The target is ClpS, the ATP-dependent Clp protease adapter protein, from Actinomycetes.

Target sequence: MSTYPNLEAPPLSSAETHQQVSLSQQSMPESERPWQTVVWDDPVNLMSYVSFVFQRHFGYTLQHAEDLMLRVHHDGHAIVAEGSREKMEMHVEAMHDYGLWSTLRQAGTP

Starting binder: SPLTEKEKEILRRFDEIYFKIKNGGDREEIAKMLLEVYEDMEKNDMDEEFYEHLDMLINLLAKR

This is the structural model for those sequences.
Amino acid sequence: MSTYPNLEAPPLSSAETHQQVSLSQQSMPESERPWQTVVWDDPVNLMSYVSFVFQRHFGYTLQHAEDLMLRVHHDGHAIVAEGSREKMEMHVEAMHDYGLWSTLRQAGTP
Amino acid sequence: SPLTEKEKEILRRFDEIYFKIKNGGDREEIAKMLLEVYEDMEKNDMDEEFYEHLDMLINLLAKR
């Protein structure tokens, strides 16, 4: 492998990062797959409000909260957190308390 | 509701400013809106997240 002129080390295959995480989660036994808090687009809520909720509840940076909000807006939804079922259920309930549309799902589920 | 009425008002003004910037709105008018929001936030002891958002809007205008 040749030395790159830029500062970054060569990645694993650049496409593998996204596909590898998704394929790995799909192949795990159901009991080992993490759970996800999903937030859905809602035309009633302001974009700034959605970003604010992500900052306040999750403690995310504004940049990360904005990125997630834009995914909600453009893609119709975003995975905003991942982990144990109990914690993700508590996040879903918190999102509902903020007036956001949110559901629970298990990673790797089509 | 976990948000006060003032907090909701400030968030609405943030969105209005954002779209004025994106739609090529008058720079002087937008600067006045940013100043008025800042002054209102100061009067109401707003949390740091609001100041972070205001700073983002100021930078967005400056880059335009």

All structures and outcomes here come from computation, and none was measured in an experiment.

Problem: With the starting binder as the baseline, is predicted binding diminished in the P2H/L3M/D47Y variant?

Solution: Yes, it is diminished, and these loop edits are dropped. Neither design has a reliable placement on the target, so contacts cannot explain why.

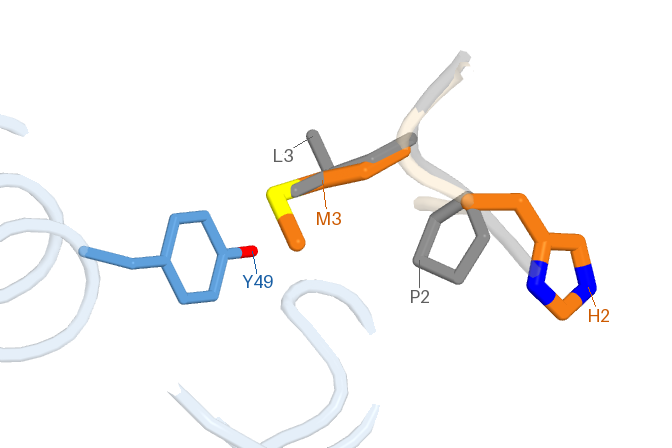
P2H and L3M near target Y49, with the old binder overlaid on the new pose; old side chains are gray, new ones orange and target residues blue. Only one of the repeated predictions is pictured each time, with dashes for its possible hydrogen bonds; the description keeps to bonds found in a majority of the models.

Problem: Is D15Y something I'd regret ordering, binding-wise?

Solution: Probably; predicted binding gets worse. A bulky aromatic replaces a small acid in the binder's first helix, but with no trustworthy pose the cause is unclear. Binder D15 stays.

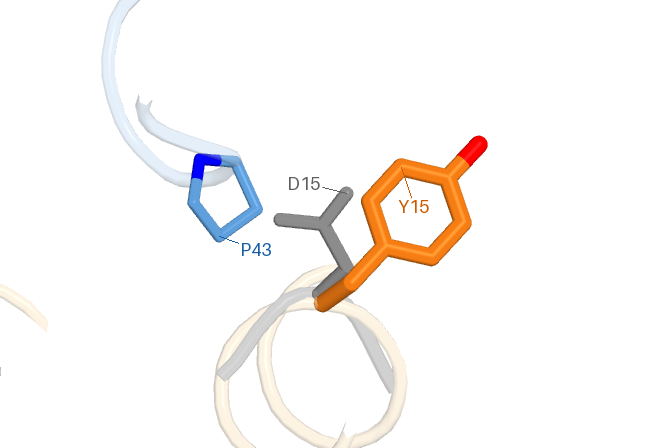
D15Y near target P43, with the old binder overlaid on the new pose.

Problem: Does the H53A variant still hold onto the target as well as before?

Solution: No, it is expected to hold on less well. The binder's third helix loses an imidazole ring, whose partners cannot be identified while the docking is uncertain. The baseline stands.

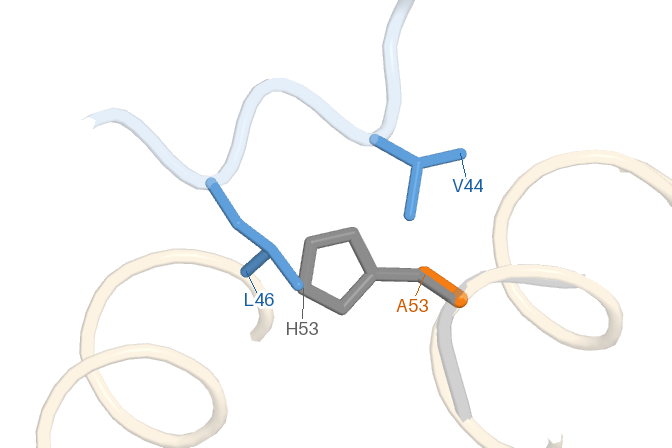
H53A near target V44 and L46, with the old binder overlaid on the new pose.

Problem: Is binding diminished in the R12K variant?

Solution: No, predicted binding is about the same. The edit preserves a positive charge in the first helix and leaves the placement unresolved. It is not adopted.

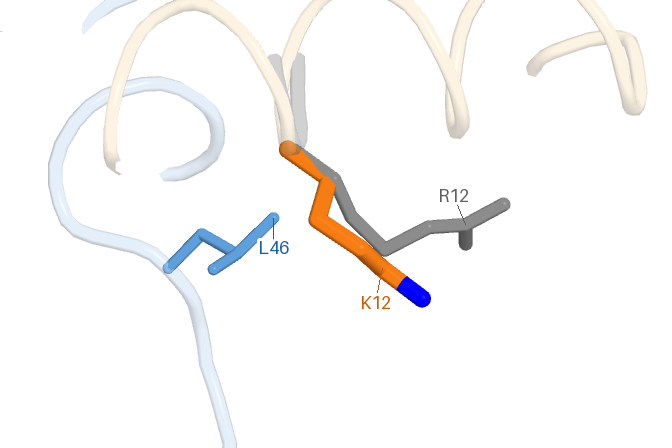
R12K with target L46.

Problem: Would I regret ordering E49K?

Solution: Probably; computed binding gets worse. This reverses a charge in the third helix, again without a dependable structure to explain the result. The starting binder remains the baseline.

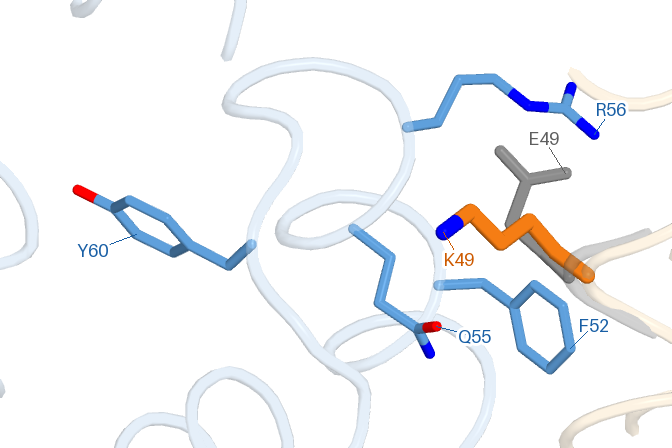
E49K with target F52, Q55, R56 and Y60.

Problem: Does the L11F variant hold on as well as the baseline?

Solution: Yes, and it is predicted to do even better. A well-defined complex now appears, with binder F11, in the first helix, lying against target S48, Y49 and F52 and making a backbone hydrogen bond to S48. The larger ring plausibly fits this aromatic patch better than leucine does. This variant becomes the baseline.

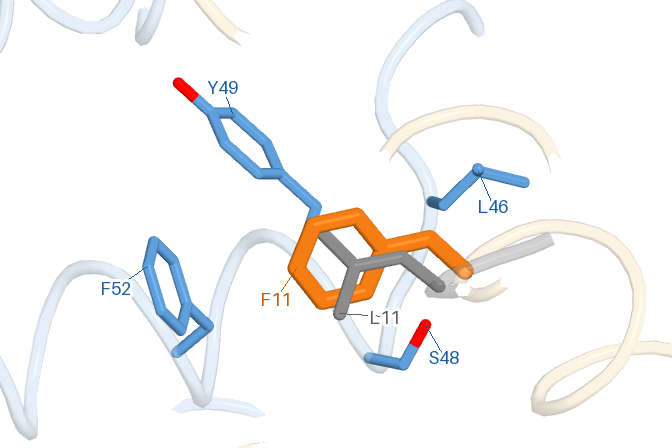
L11F with target L46, S48, Y49 and F52.

Problem: Is binding diminished in the L3Y/D15E/D47N variant?

Solution: Yes, predicted binding is greatly diminished, and the placement becomes uncertain. In the baseline, binder loop residues L3 and D47 respectively rest on target Y49 and form a salt bridge with target R56. Binder D15 sits against target L46 and M47, hydrogen bonding to the backbone of M47 and S48 and to the S48 side chain.

Glutamate may be too long for that network, asparagine lacks the charge for a salt bridge, and tyrosine may crowd its site. Any of them could be responsible, and all are discarded.

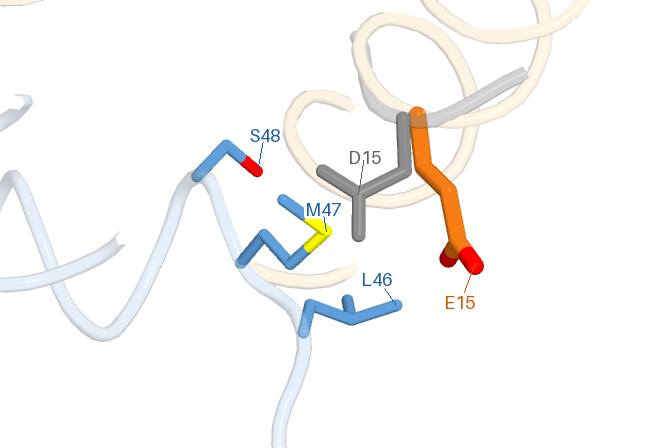
D15E with target L46, M47 and S48, the variant overlaid on the earlier design's pose.

Problem: Is M56R an order I'd regret?

Solution: No, it improves modelled binding. Binder M56, in the third helix, lies against target L62 and E66. Arginine keeps those contacts, reaches target Q63 and adds a salt bridge with E66, so a long chain with a positive tip seems to suit this spot. Elsewhere, binder P2, Y18 and H53 gain contact with target Y98, M47 and F52, respectively. The edit is carried forward.

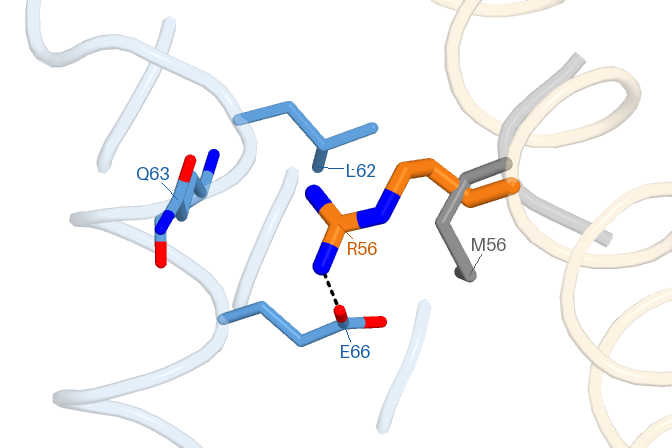
M56R with target L62, Q63 and E66.

Problem: Does the L3P/F14L/E49L variant still hold onto the target as well?

Solution: Yes, and even better in the prediction. Binder P3 keeps the loop's contact with target Y49, while L14, in the first helix, only grazes target S48, where F14 rested. Binder L49 gives up glutamate's salt bridge with target R56 but nestles against target F52, Q55 and R56, perhaps favoring the ring and the nonpolar stems of the other side chains.

Binder F50 and E52 also gain contact with target F52 and L62, respectively, while the recent contacts of binder P2 and Y18 disappear. No single edit can be credited, and all three enter the baseline.

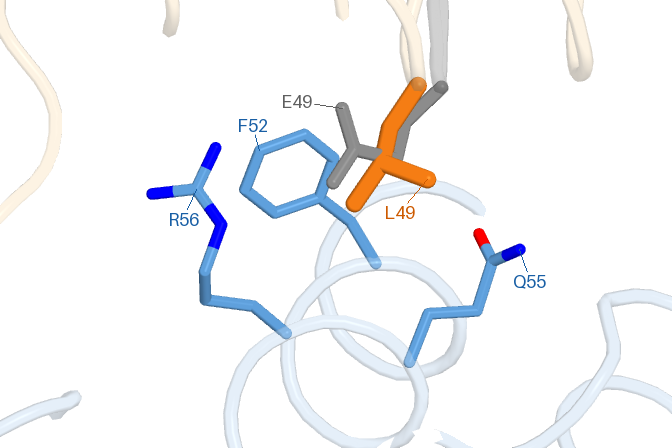
E49L with target F52, Q55 and R56.

Problem: Is binding diminished in the F11L variant?

Solution: Yes, predicted binding falls sharply. Binder F11 spans target L46, S48, Y49 and F52, and restoring leucine leaves no dependable pose. The ring appears to be an anchor that the intervening edits cannot replace, so it stays.

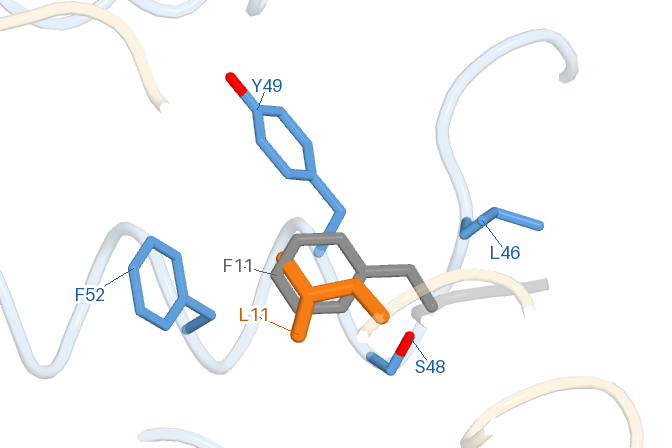
F11L with target L46, S48, Y49 and F52.

Problem: Binding-wise, would I regret ordering E5P?

Solution: No, it improves computed binding and is kept. Neither residue touches the target consistently, so contacts do not explain the gain. Proline may help set the beginning of the first helix, but that is conjecture.

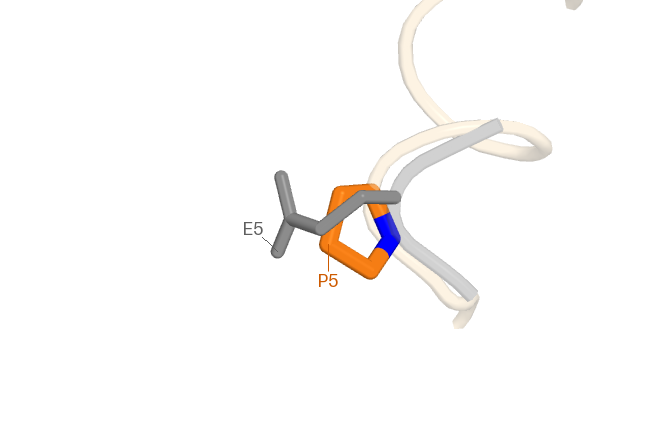
E5P, with no target residue close enough to draw.

Problem: Made on the current baseline, does the R12K variant hold on as well as before?

Solution: Yes, it is predicted to hold on about as well. Lysine settles against target L46, which arginine only brushes, but the closer contact brings no evident benefit. Binder R12 is retained.

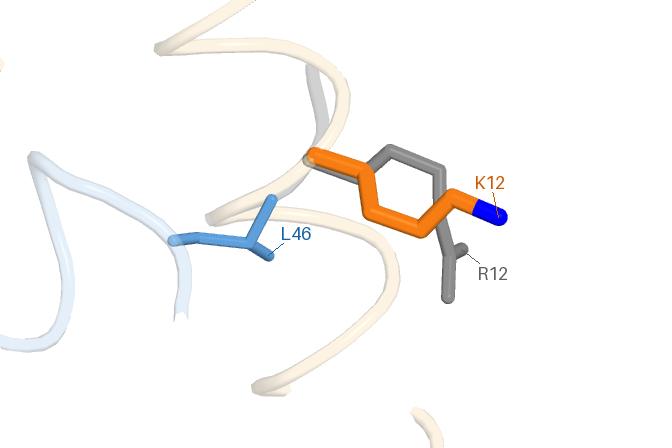
R12K beside target L46.

Problem: Is binding diminished in the E52L variant?

Solution: Yes, modelled binding is much diminished, and the binder no longer docks reliably. Binder E52, in the third helix, leans on target L62 and hydrogen bonds to target Q55. Leucine could supply nonpolar contact but not that bond, which may explain the loss. The edit is rejected.

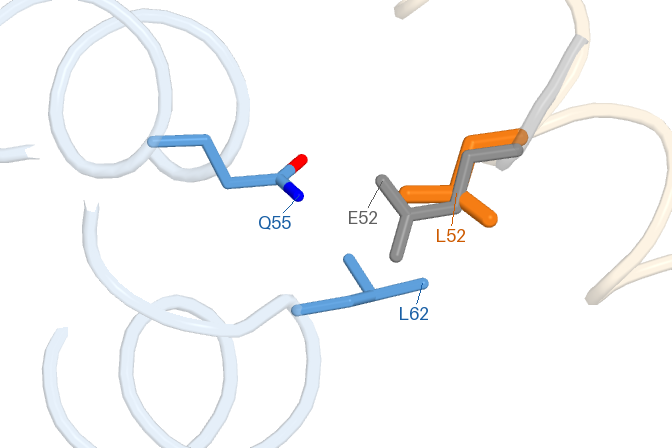
E52L with target Q55 and L62.

Problem: Is E36D something I'd regret ordering?

Solution: Not really; expected binding is essentially unchanged. This shortens an acid in the second helix, and neither version makes lasting contact with the target. The baseline keeps E36.

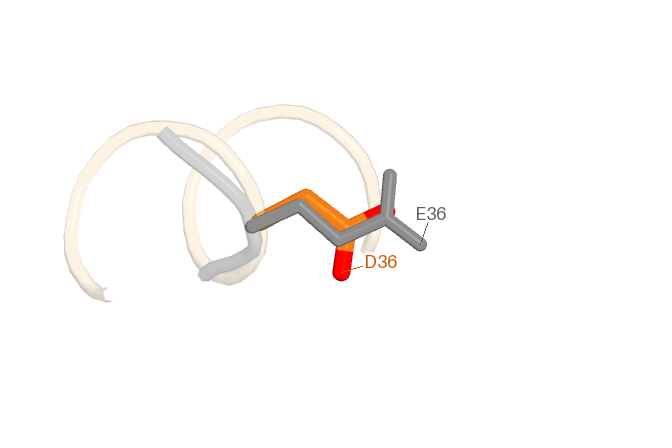
E36D, with no target residue near enough to show.

Problem: Does the R27K variant still hold onto the target as well?

Solution: Yes, about as well, by prediction. This second-helix position stays positive and has no steady target partner either way, which probably explains the tolerance. The edit is not carried forward.

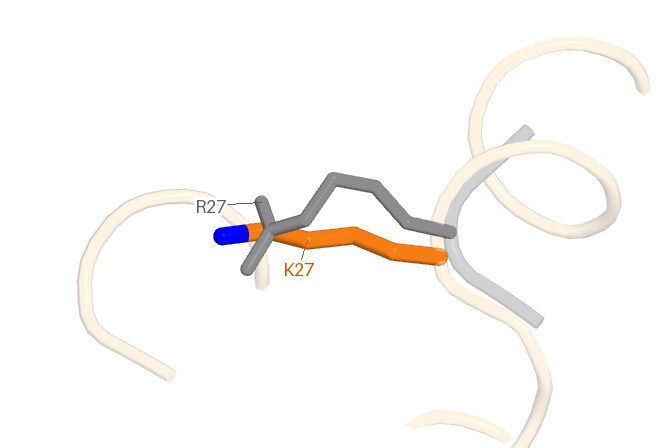
R27K, with no target residue within drawing range.

Problem: Is binding diminished in the F50T/E52A/R56V variant?

Solution: Yes, predicted binding drops steeply, and no reliable placement remains. The edits remove the binder's ring against target F52, its hydrogen-bonding partner for target Q55 and its positive charge beside target E66. Shortening these third-helix side chains probably strips much of that face's grip, though their shares cannot be separated. The baseline stands.

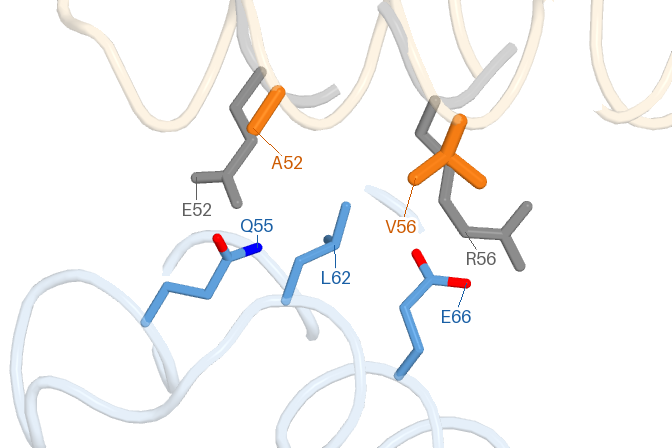
R56V and E52A with target Q55, L62 and E66.

The best design overall carries L3P/E5P/L11F/F14L/E49L/M56R and is predicted to bind far better than the starting binder, with a well-defined interface.

Final binder: SPPTPKEKEIFRRLDEIYFKIKNGGDREEIAKMLLEVYEDMEKNDMDELFYEHLDRLINLLAKR

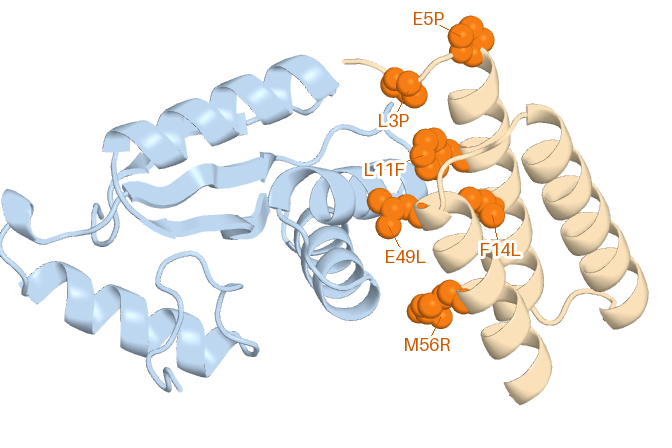
The whole final complex, with the target pale blue, the binder pale orange and side chains that differ from the start as orange spheres.

The predictions favor a binder that covers the target's Y49 and F52 patch and places polar partners around it. On the binder's first helix, the clearest preference is phenylalanine over leucine at position 11. Nearby, binder D15 offers a short acid to the backbone of target M47 and S48, and binder F19 covers M47.

On the third helix, the predictions favor glutamate at binder position 52 for target Q55 and arginine at 56 for target E66. Binder H53 lies against target S48, S51, F52 and L62 and also hydrogen bonds to Q55. Nonpolar binder L49 and F50 around target F52, and acidic binder D47 opposite target R56, fit the model but were changed in the docked designs only alongside other edits. Near the binder's N terminus, S1 makes a backbone hydrogen bond with target D97, P3 rests on target Y49, and proline is favored at 5 without steady contact.

The predictions argue against leucine at binder positions 11 or 52 and against trimming 50, 52 and 56 together. In the starting binder, they also disfavor tyrosine at 15, lysine at 49 and alanine at 53. Conservative edits at 12, 27 and 36 are expected to offer little either way.